Researcher: The target is a phasin family protein from Betaproteobacteria, and its sequence, which may be one domain of the whole, is: MQEANEDLRARLQANLDVAAGLCRLGFTYGEQVTTLTTETMQKWVHQADHDPKALLQGDVAGFTAASGRIAVDHWSALLSCTLEFQKAFLAALPKR
The starting antibody Fv, with H: marking VH, L: marking VL and residues counted straight along each chain, is: VH: QVQLQQPGTELVKPGASVKLSCKASGYIFTLYYTHWVKQRPGQGLEWIGHINPKNGNTNYNEKFKRMATLTVDKSSSTAYMQLSSLTSEDSAVYYCARLVSRFTYYFDYWGQGTSVTVSS VL: EIQMTQTTSSLSASLGDRVTISCRASQDVRIFLNWYQQKPDGTVKLLIYYAILLASGVPSRFSGSGSGTDYSLTISNLEQEDIATYFCQQEYSSPVTFGGGTKLEIK

In silico complex, binder last:
């Protein structure tokens, strides 16, 4: 009776530890996405501050190309981050 | 591009204090925690603590809590660690390192380290 | 606190060899384990995080494996620049702790 209850508590604790680890990976992933997004927004703000005359003078193609490169870099970094954390999530799952 | 610049050496007398600097460049300083790590010859690496540059909040390894004080200067993107009441056991290389998340402790970029020598 | 053990303190290998460095934790660290390279000049670089994830800019010849208490770093094609000391570090619980290091030398 006592040993069966202790065994159940140990199994519940192990499951909680797995869940806590997965949650921690999820929060870390979320913070990395937020950081990447914030860094990208800073690059766009710098571009707008650096070349406001291009927008006023109608050089939309030049401004669009620079913004497009920043967006492509952001998407590439986000995809890489997502794929790497997916591997970590799979590795953190209990084995059968 | 990401760099953490530390002075190379510091010579300190026993019982004195030293303030080590870590100047960040190539990233948004307030988005990343700054950590400090001690390495004595032959004893490996020990985590000292960290500081959030956005708000100045700190967390310390209990082993170092009474001797280390972490601060930041956001305007110069510089983190500082003050070590007080130094003994010969505090002679070591001290690294600063950065961390992207409050939920993890992998240090993706490190300074070159400052060698502190406490000579009697 | 969690003790990290690297029983091999020094390891010699030839260029082109496959090298495996081991790390053992005193308790289950559930993939919250990282690997660092320290060059002879003192420069430190993250290699592997979360046991298996390759850090940015790290050559693909480096890989990590393991689970529970036993973890390994593998270098699949040893190069001269890989002369360094390698540290494991757990981040499962505070305070984070490091292994004693494994110094890799070229024969």
């Amino acid at each position: 009776m006592q040993e069966a209850n202790e065994d159940l508590r140990a199994r519940l604790q192990a499951n909680l530890d797995v869940a806590a680890g997965l949650c921690r990976l999820g929060f870390t992933y979320g913070e990395q996405v937020t950081t990447l997004t914030t860094e990208t927004m800073q690059k766009w703000v710098h571009q707008a501050d650096h070349d406001p005359k291009a927008l006023l003078q109608g050089d939309v193609a030049g401004f669009t190309a620079a913004s497009g490169r920043i967006a492509v870099d952001h998407w590439s970094a986000l995809l890489s981050c997502t794929l790497e954390f997916q591997k970590a999530f799979l590795a953190a799952l209990p084995k059968r | 591009q990401v760099q953490l610049q530390q002075p190379g050496t510091e010579l300190v007398k026993p019982g004195a204090s030293v303030k080590l600097s870590c100047k960040a460049s190539g990233y948004i300083f307030t988005l990343y925690y700054t950590h400090w790590v001690k390495q004595r010859p032959g004893q490996g690496l020990e985590w000292i603590g960290h500081i959030n540059p956005k708000n100045g909040n700190t967390n310390y390894n209990e082993k170092f809590k009474r001797m280390a004080t972490l601060t930041v200067d956001k305007s110069s993107s510089t983190a500082y660690m003050q070590l007080s009441s130094l003994t010969s056991e505090d002679s070591a290389v001290y690294y600063c390192a950065r961390l992207v998340s409050r939920f993890t402790y992998y240090f993706d970029y490190w300074g070159q380290g400052t060698s502190v020598t406490v000579s009697s | 606190e969690i003790q990290m053990t690297q029983t091999t303190s020094s390891l010699s290998a030839s260029l082109g060899d496959r090298v495996t460095i081991s790390c053992r934790a005193s308790q289950d660290v559930r993939i919250f384990l990282n690997w660092y390279q320290q060059k002879p000049d003192g420069t430190v670089k993250l290699l592997i995080y979360y046991a298996i994830l390759l850090a940015s800019g790290v050559p693909s010849r480096f890989s990590g494996s393991g689970s529970g208490t036993d973890y390994s770093l593998t270098i699949s094609n040893l190069e001269q620049e890989d002369i360094a000391t390698y540290f494991c570090q757990q981040e499962y619980s505070s305070p984070v702790t490091f292994g004693g290091g494994t110094k890799l030398e070229i024969k």
Structures and changes in binding alike are predicted here, not measured. The first variant is L:L53Y, in CDR-L2, which swaps an aliphatic side chain for a larger aromatic one with a hydroxyl. How does it compare with the reference, the starting design?

Modeller: Computed binding goes down a long way, so the reference keeps L:Leu53. That leucine lies against the target's Glu84, Lys87 and Ala88. The model can't place L:Tyr53 with any confidence, so there are no new contacts to compare. The extra bulk may be hard to fit here, but that is an inference.

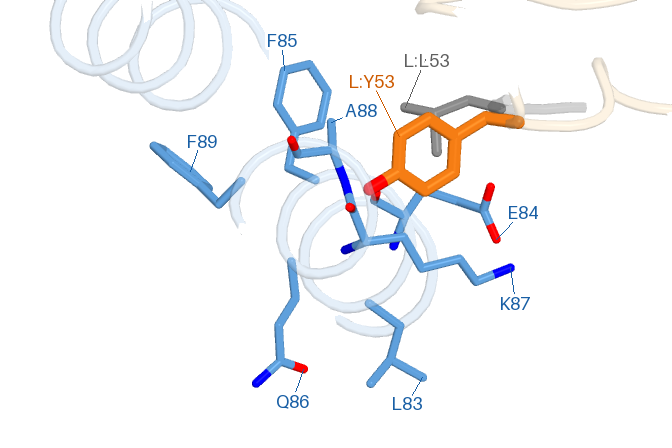
L:L53Y laid onto the earlier design's pose, with the old side chain gray, the new one orange and target residues, including Glu84, Lys87 and Ala88, blue. These views use one predicted model apiece and draw its polar contacts as dashes; only those that persist from model to model count as bonds in the text.

Researcher: The next variant joins three heavy-chain edits: H:I28V in CDR-H1, plus H:F103N and H:Y106K in CDR-H3. What happens?

Modeller: Computed binding stays about level, and the reference is unchanged. H:Val28 keeps contact with the target's Gln42 but loses Glu39. H:Phe103 had a backbone hydrogen bond to Arg24 and contacts with Phe27 and Glu31; H:Asn103 only grazes that area. H:Tyr106 gives up its hydrogen bond to Gln32, and H:Lys106 finds no lasting partner. With so much contact lost, the level result isn't explained by the contacts, and the three effects can't be separated.

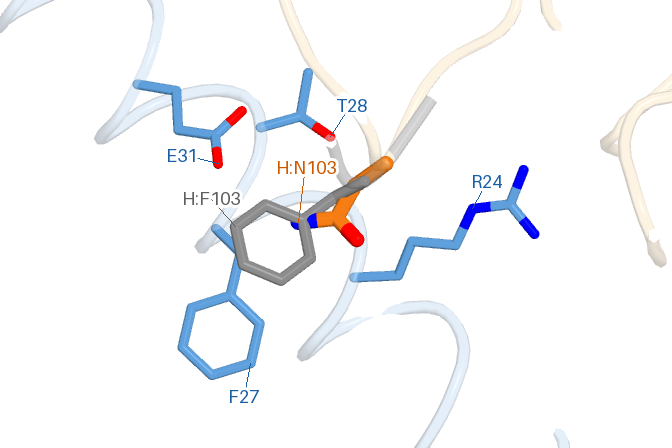
H:F103N beside the target's Arg24, Phe27, Thr28 and Glu31.

Researcher: Back to CDR-L2 with L:L53Q, which keeps roughly the size of leucine but brings a polar amide. Does the reference hold?

Modeller: It does: computed binding goes down by a large margin with glutamine. The reference leucine touches Glu84, Lys87 and Ala88 on the target, while L:Gln53 has no pose the model trusts. Since the two side chains are similar in size, polarity is the likelier problem, perhaps because leucine's greasy surface suits Ala88 and the carbon chain of Lys87.

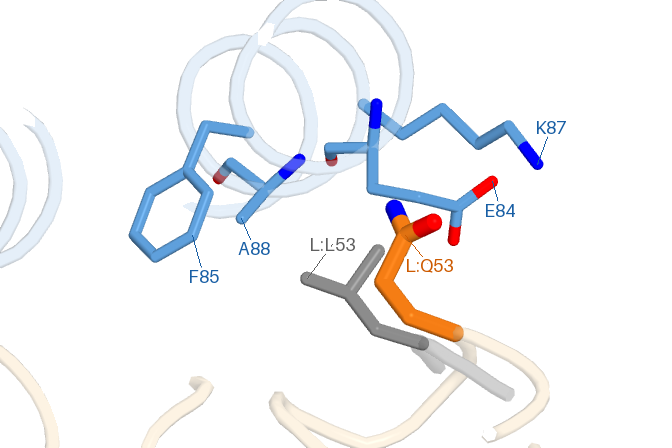
L:L53Q laid onto the earlier design's pose, near the target's Glu84, Phe85, Lys87 and Ala88.

Researcher: And L:L53F, which is nonpolar like leucine but aromatic and bulkier?

Modeller: Computed binding again drops sharply, and L:Leu53 stays in the reference. As with tyrosine and glutamine, the new side chain has no reliable placement against Glu84, Lys87 and Ala88. Phenylalanine has no hydroxyl, so a hydroxyl can't be the whole trouble with tyrosine. Taken together, the three variants suggest a place for a side chain that is both nonpolar and compact.

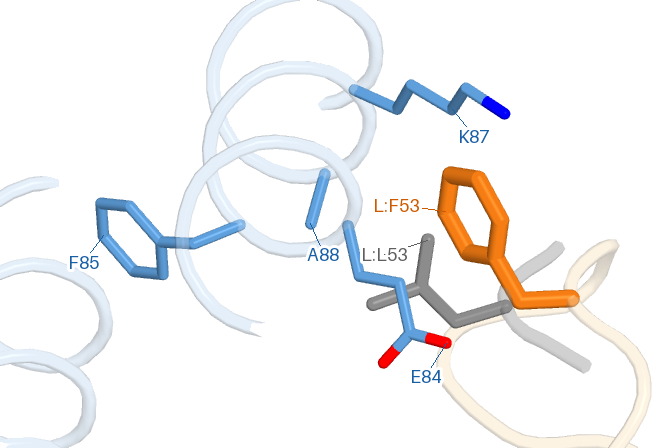
L:L53F beside the target's Glu84, Phe85, Lys87 and Ala88.

Researcher: Now L:F32Y in CDR-L1, which adds just a hydroxyl to an aromatic ring. Which way does it go?

Modeller: Computed binding goes down, so L:Phe32 remains. The phenylalanine rests against the target's Gly21, Arg24 and Leu25. L:Tyr32 gains a side-chain hydrogen bond to the backbone of Gly21 and still touches Gly21 and Arg24, but its contact with Leu25 is gone. A polar hydroxyl may sit less well beside nonpolar Leu25, and the new hydrogen bond doesn't appear to make up for that.

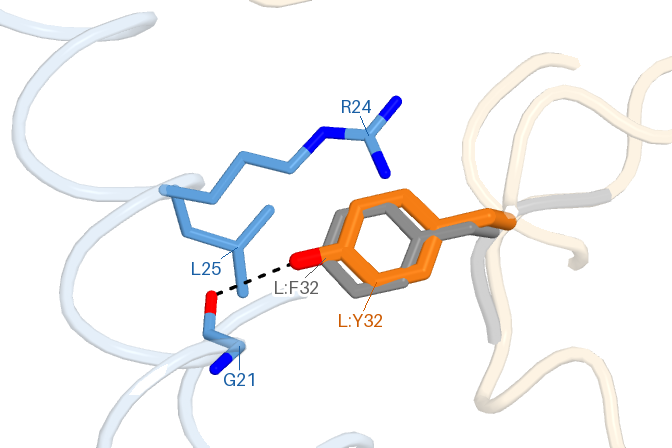
L:F32Y beside the target's Gly21, Arg24 and Leu25.

Researcher: Also in CDR-L1, L:R30L trades a long, positively charged side chain for a nonpolar one. What is the result?

Modeller: Computed binding goes up, and L:Leu30 is carried into the new reference. Both arginine and leucine touch the target's Val18, but leucine is probably the better match for a nonpolar neighbor. Contacts shift elsewhere too: L:Tyr49 gains a hydrogen bond to Glu84, while L:Tyr50 loses Phe85 and L:Leu53 loses Ala88.

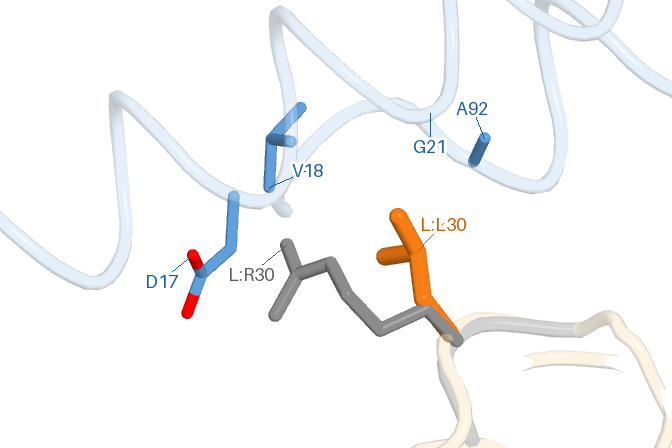
L:R30L beside the target's Asp17, Val18, Gly21 and Ala92.

Researcher: On that new reference, H:G56D in CDR-H2 puts a negative charge where there was no side chain. Does it matter?

Modeller: Hardly: computed binding is about the same, and the reference keeps H:Gly56. Neither the glycine nor the aspartate has a steady contact with the target, which fits an edit that makes little difference.

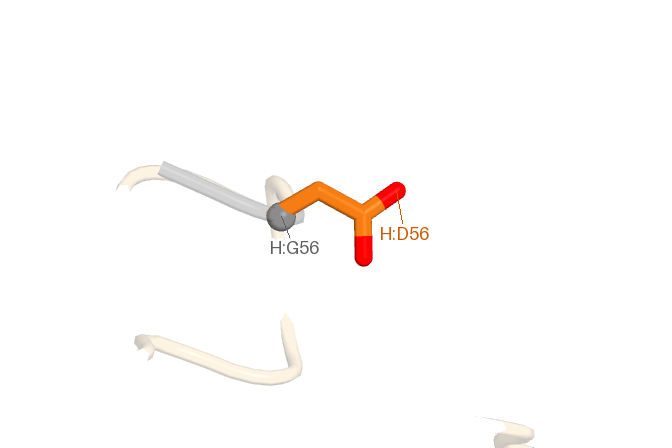
H:G56D, with no target residue close enough to be drawn.

Researcher: Next come three edits at once: H:S101N and H:F103M in CDR-H3, with L:L30T in CDR-L1. How does the variant fare?

Modeller: Computed binding goes down heavily, and none of the three is kept. H:Ser101 hydrogen-bonds to the target's Glu31; H:Asn101 still touches Glu31, but its hydrogen bond goes to the backbone of Thr28 instead. H:Met103 keeps the backbone hydrogen bond to Arg24 and the contact with Phe27, and trades Glu31 for Arg24. L:Thr30 loses Val18 altogether, perhaps because it is shorter and more polar than leucine. How much each edit contributes can't be told.

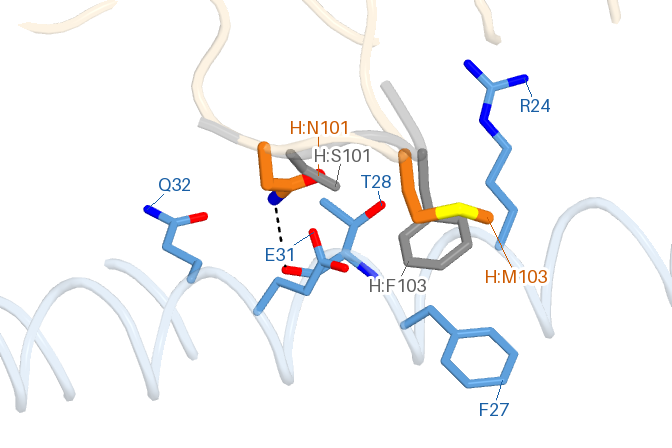
H:F103M and H:S101N beside the target's Arg24, Phe27, Thr28, Glu31 and Gln32.

Researcher: Another triple: H:I28V and H:Y32F in CDR-H1, with H:F103L in CDR-H3. All three residues stay nonpolar or become so. Up or down?

Modeller: Down: computed binding falls, and the reference stands. H:Tyr32 touches the target's Thr35 and Glu39 and hydrogen-bonds to Glu39; H:Phe32, lacking the hydroxyl, keeps only Thr35. H:Val28 has just a faint hold on Glu39 and Gln42. H:Leu103 retains its backbone hydrogen bond to Arg24 and its contact with Phe27, but swaps Glu31 for Thr28. H:Arg102 also loses its backbone hydrogen bond to Glu31, while L:Ile31 picks up Leu25. The lost hydrogen bond at H:Tyr32 is a plausible contributor, though the variant doesn't isolate it.

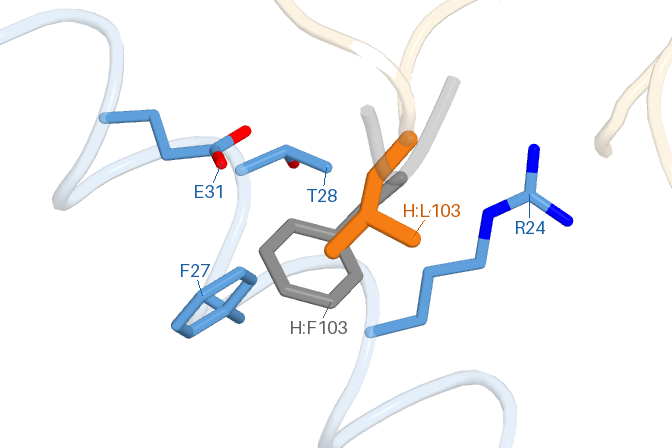
H:F103L beside the target's Arg24, Phe27, Thr28 and Glu31.

Researcher: H:V100K, in CDR-H3, replaces a small nonpolar side chain with a long, charged one. What does the prediction say?

Modeller: Computed binding is essentially unchanged, so H:Val100 stays. Valine touches the target's Gln32, and lysine keeps only a trace of that contact. Valine's contact there seems to count for little, if the level result is a guide.

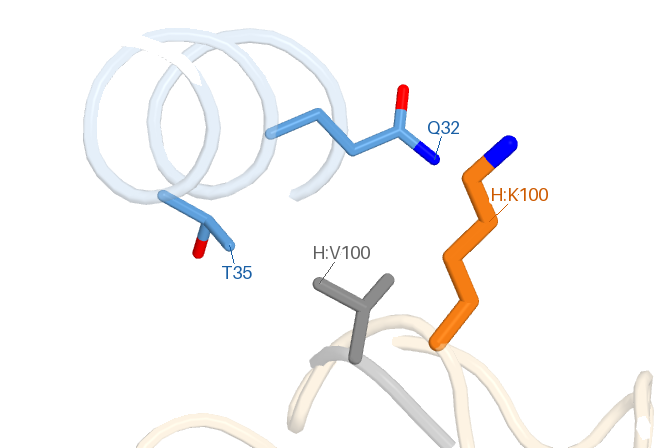
H:V100K beside the target's Gln32 and Thr35.

Researcher: H:I28L in CDR-H1 is a gentle edit, one aliphatic side chain for another of the same size. Any shift?

Modeller: None to speak of; computed binding holds level and H:Ile28 stays. Both side chains touch the target's Glu39 and Gln42, as might be expected of two nonpolar groups so alike.

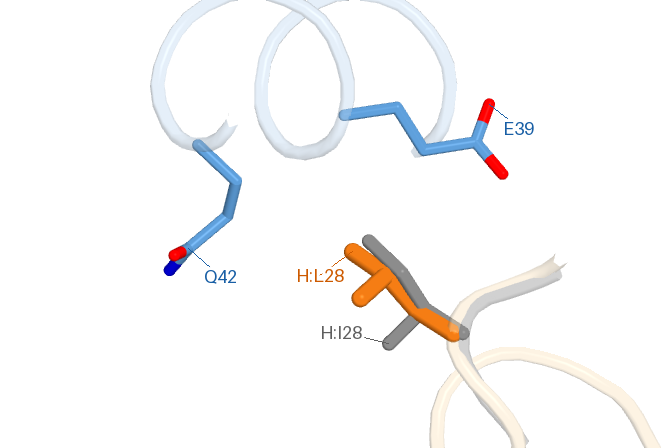
H:I28L beside the target's Glu39 and Gln42.

Researcher: H:Y106G, in CDR-H3, removes a whole aromatic side chain. Where does that leave computed binding?

Modeller: It goes down, and the reference keeps H:Tyr106. The tyrosine hydrogen-bonds to the target's Gln32; glycine has no side chain to do so and makes no steady contact. That loss may be part of the cause, but H:Lys106 also lost the bond in a triple variant that stayed level, so the bond alone may not settle the matter.

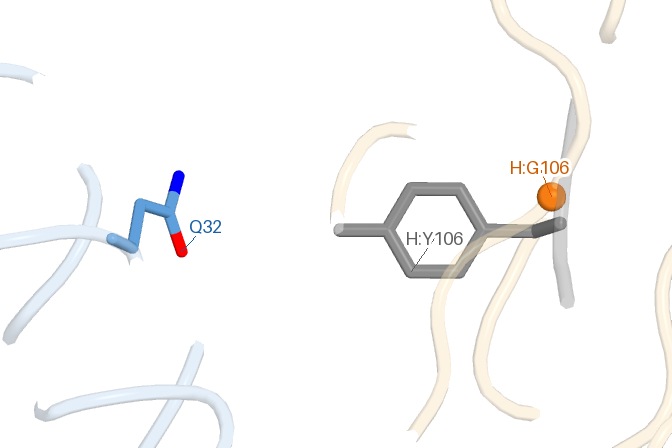
H:Y106G beside the target's Gln32.

Researcher: Three more together: H:I28T in CDR-H1, with H:L99S and H:T104A in CDR-H3. What do they do as a set?

Modeller: Computed binding goes up, and all three edits enter the new reference. H:Ile28 only touched the target's Glu39 and Gln42, whereas H:Thr28 makes a backbone hydrogen bond to Glu39 and another hydrogen bond to Gln42. Position H:99 has no steady target contact before or after, and H:Ala104 has a weaker touch on Thr28 than H:Thr104 had. Elsewhere, L:Leu30 gains Asp17 and L:Tyr49 loses its hydrogen bond to Glu84. A polar threonine beside polar Glu39 and Gln42 is an attractive explanation, but the gain belongs to the set.

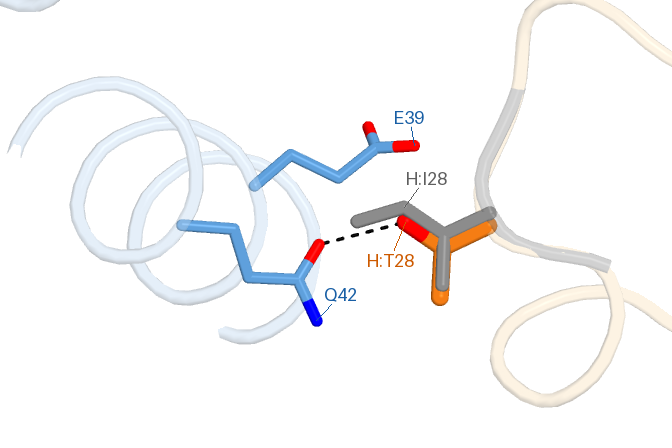
H:I28T beside the target's Glu39 and Gln42.

Researcher: With those in place, L:I52L in CDR-L2 is another exchange of like for like. Does it change anything?

Modeller: Very little: computed binding is about the same, and L:Ile52 stays. Isoleucine touches the target's Lys87 and Ala91, while leucine keeps Ala91 alone. Both are nonpolar and equal in size, which may be why the prediction hardly moves.

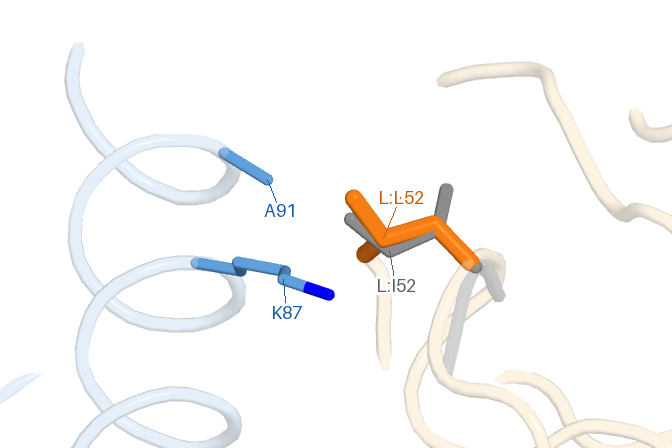
L:I52L beside the target's Lys87 and Ala91.

Researcher: Now H:L31N in CDR-H1, H:V100L in CDR-H3 and L:I31P in CDR-L1, all in one variant. How does it compare?

Modeller: Computed binding goes down, and the reference doesn't change. H:Leu31 lies against the target's Thr35, Thr38 and Glu39; H:Asn31, which is polar, just reaches Thr38. H:Leu100 adds Thr28 and Glu31 to Gln32. L:Pro31 keeps Ala92, loses Ala88 and Ala91, and gains Leu25. Nearby, H:Thr28 and H:Arg102 lose their backbone hydrogen bonds to Glu39 and Glu31, H:Tyr32 loses its packing on Glu39, and L:Tyr50 gains a hydrogen bond to Thr28. The losses may outweigh the gains, but no single edit can be blamed.

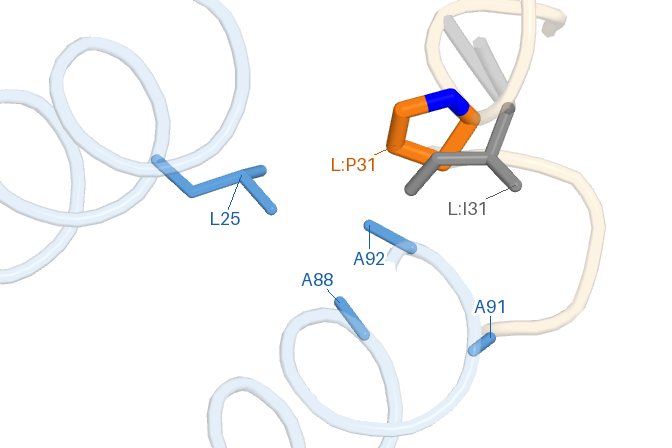
L:I31P beside the target's Leu25, Ala88, Ala91 and Ala92.

Researcher: Which design is the overall best, then?

Modeller: The reference that carries L:R30L + H:I28T + H:L99S + H:T104A. Its computed binding is far above that of the starting design, though its predicted interface is only moderately confident. Its sequence is: VH: QVQLQQPGTELVKPGASVKLSCKASGYTFTLYYTHWVKQRPGQGLEWIGHINPKNGNTNYNEKFKRMATLTVDKSSSTAYMQLSSLTSEDSAVYYCARSVSRFAYYFDYWGQGTSVTVSS VL: EIQMTQTTSSLSASLGDRVTISCRASQDVLIFLNWYQQKPDGTVKLLIYYAILLASGVPSRFSGSGSGTDYSLTISNLEQEDIATYFCQQEYSSPVTFGGGTKLEIK

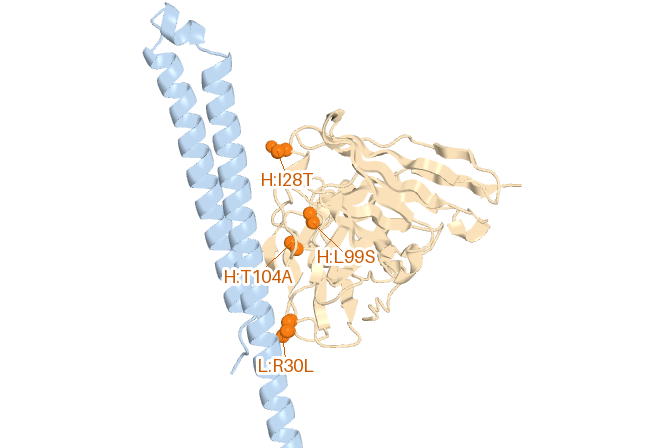
The whole final complex, with the target pale blue, the binder pale orange and the side chains that differ from the start shown as orange spheres.

Researcher: What does this target want from a binder, judging by these predictions?

Modeller: They favor a light chain that puts nonpolar side chains on the target's helices. L:53 is the strictest position: leucine is favored near Glu84 and Lys87, and tyrosine, phenylalanine and glutamine are all best avoided. At L:32, phenylalanine is favored over tyrosine beside Gly21, Arg24 and Leu25. At L:30, leucine is favored over arginine near Val18; threonine appeared only in a triple that fell. L:52 accepts isoleucine or leucine.

On the heavy chain, the needs are more polar and less certain. H:28 tolerates leucine in place of isoleucine, and threonine, with its hydrogen bonds to Glu39 and Gln42, belongs to a set that improved the prediction. Keeping H:Tyr32 for Glu39 and H:Leu31 for Thr35 and Thr38 looks prudent, though their replacements were tried only in groups. Tyrosine is favored over glycine at H:106, facing Gln32, while lysine there is unresolved. The same goes for H:103, where asparagine, methionine and leucine came only with other edits. H:100 tolerates lysine, and H:56 is free of target contact.

Charge matters too: L:Glu91 forms a salt bridge with the target's Arg24, and H:Ser101 hydrogen-bonds to Glu31. L:Glu91 was never varied, so its importance is inferred from contacts alone. The broad caution is against adding bulk or polarity where a nonpolar side chain already fits closely, and against counting contacts as proof, since some variants lost several and stayed level.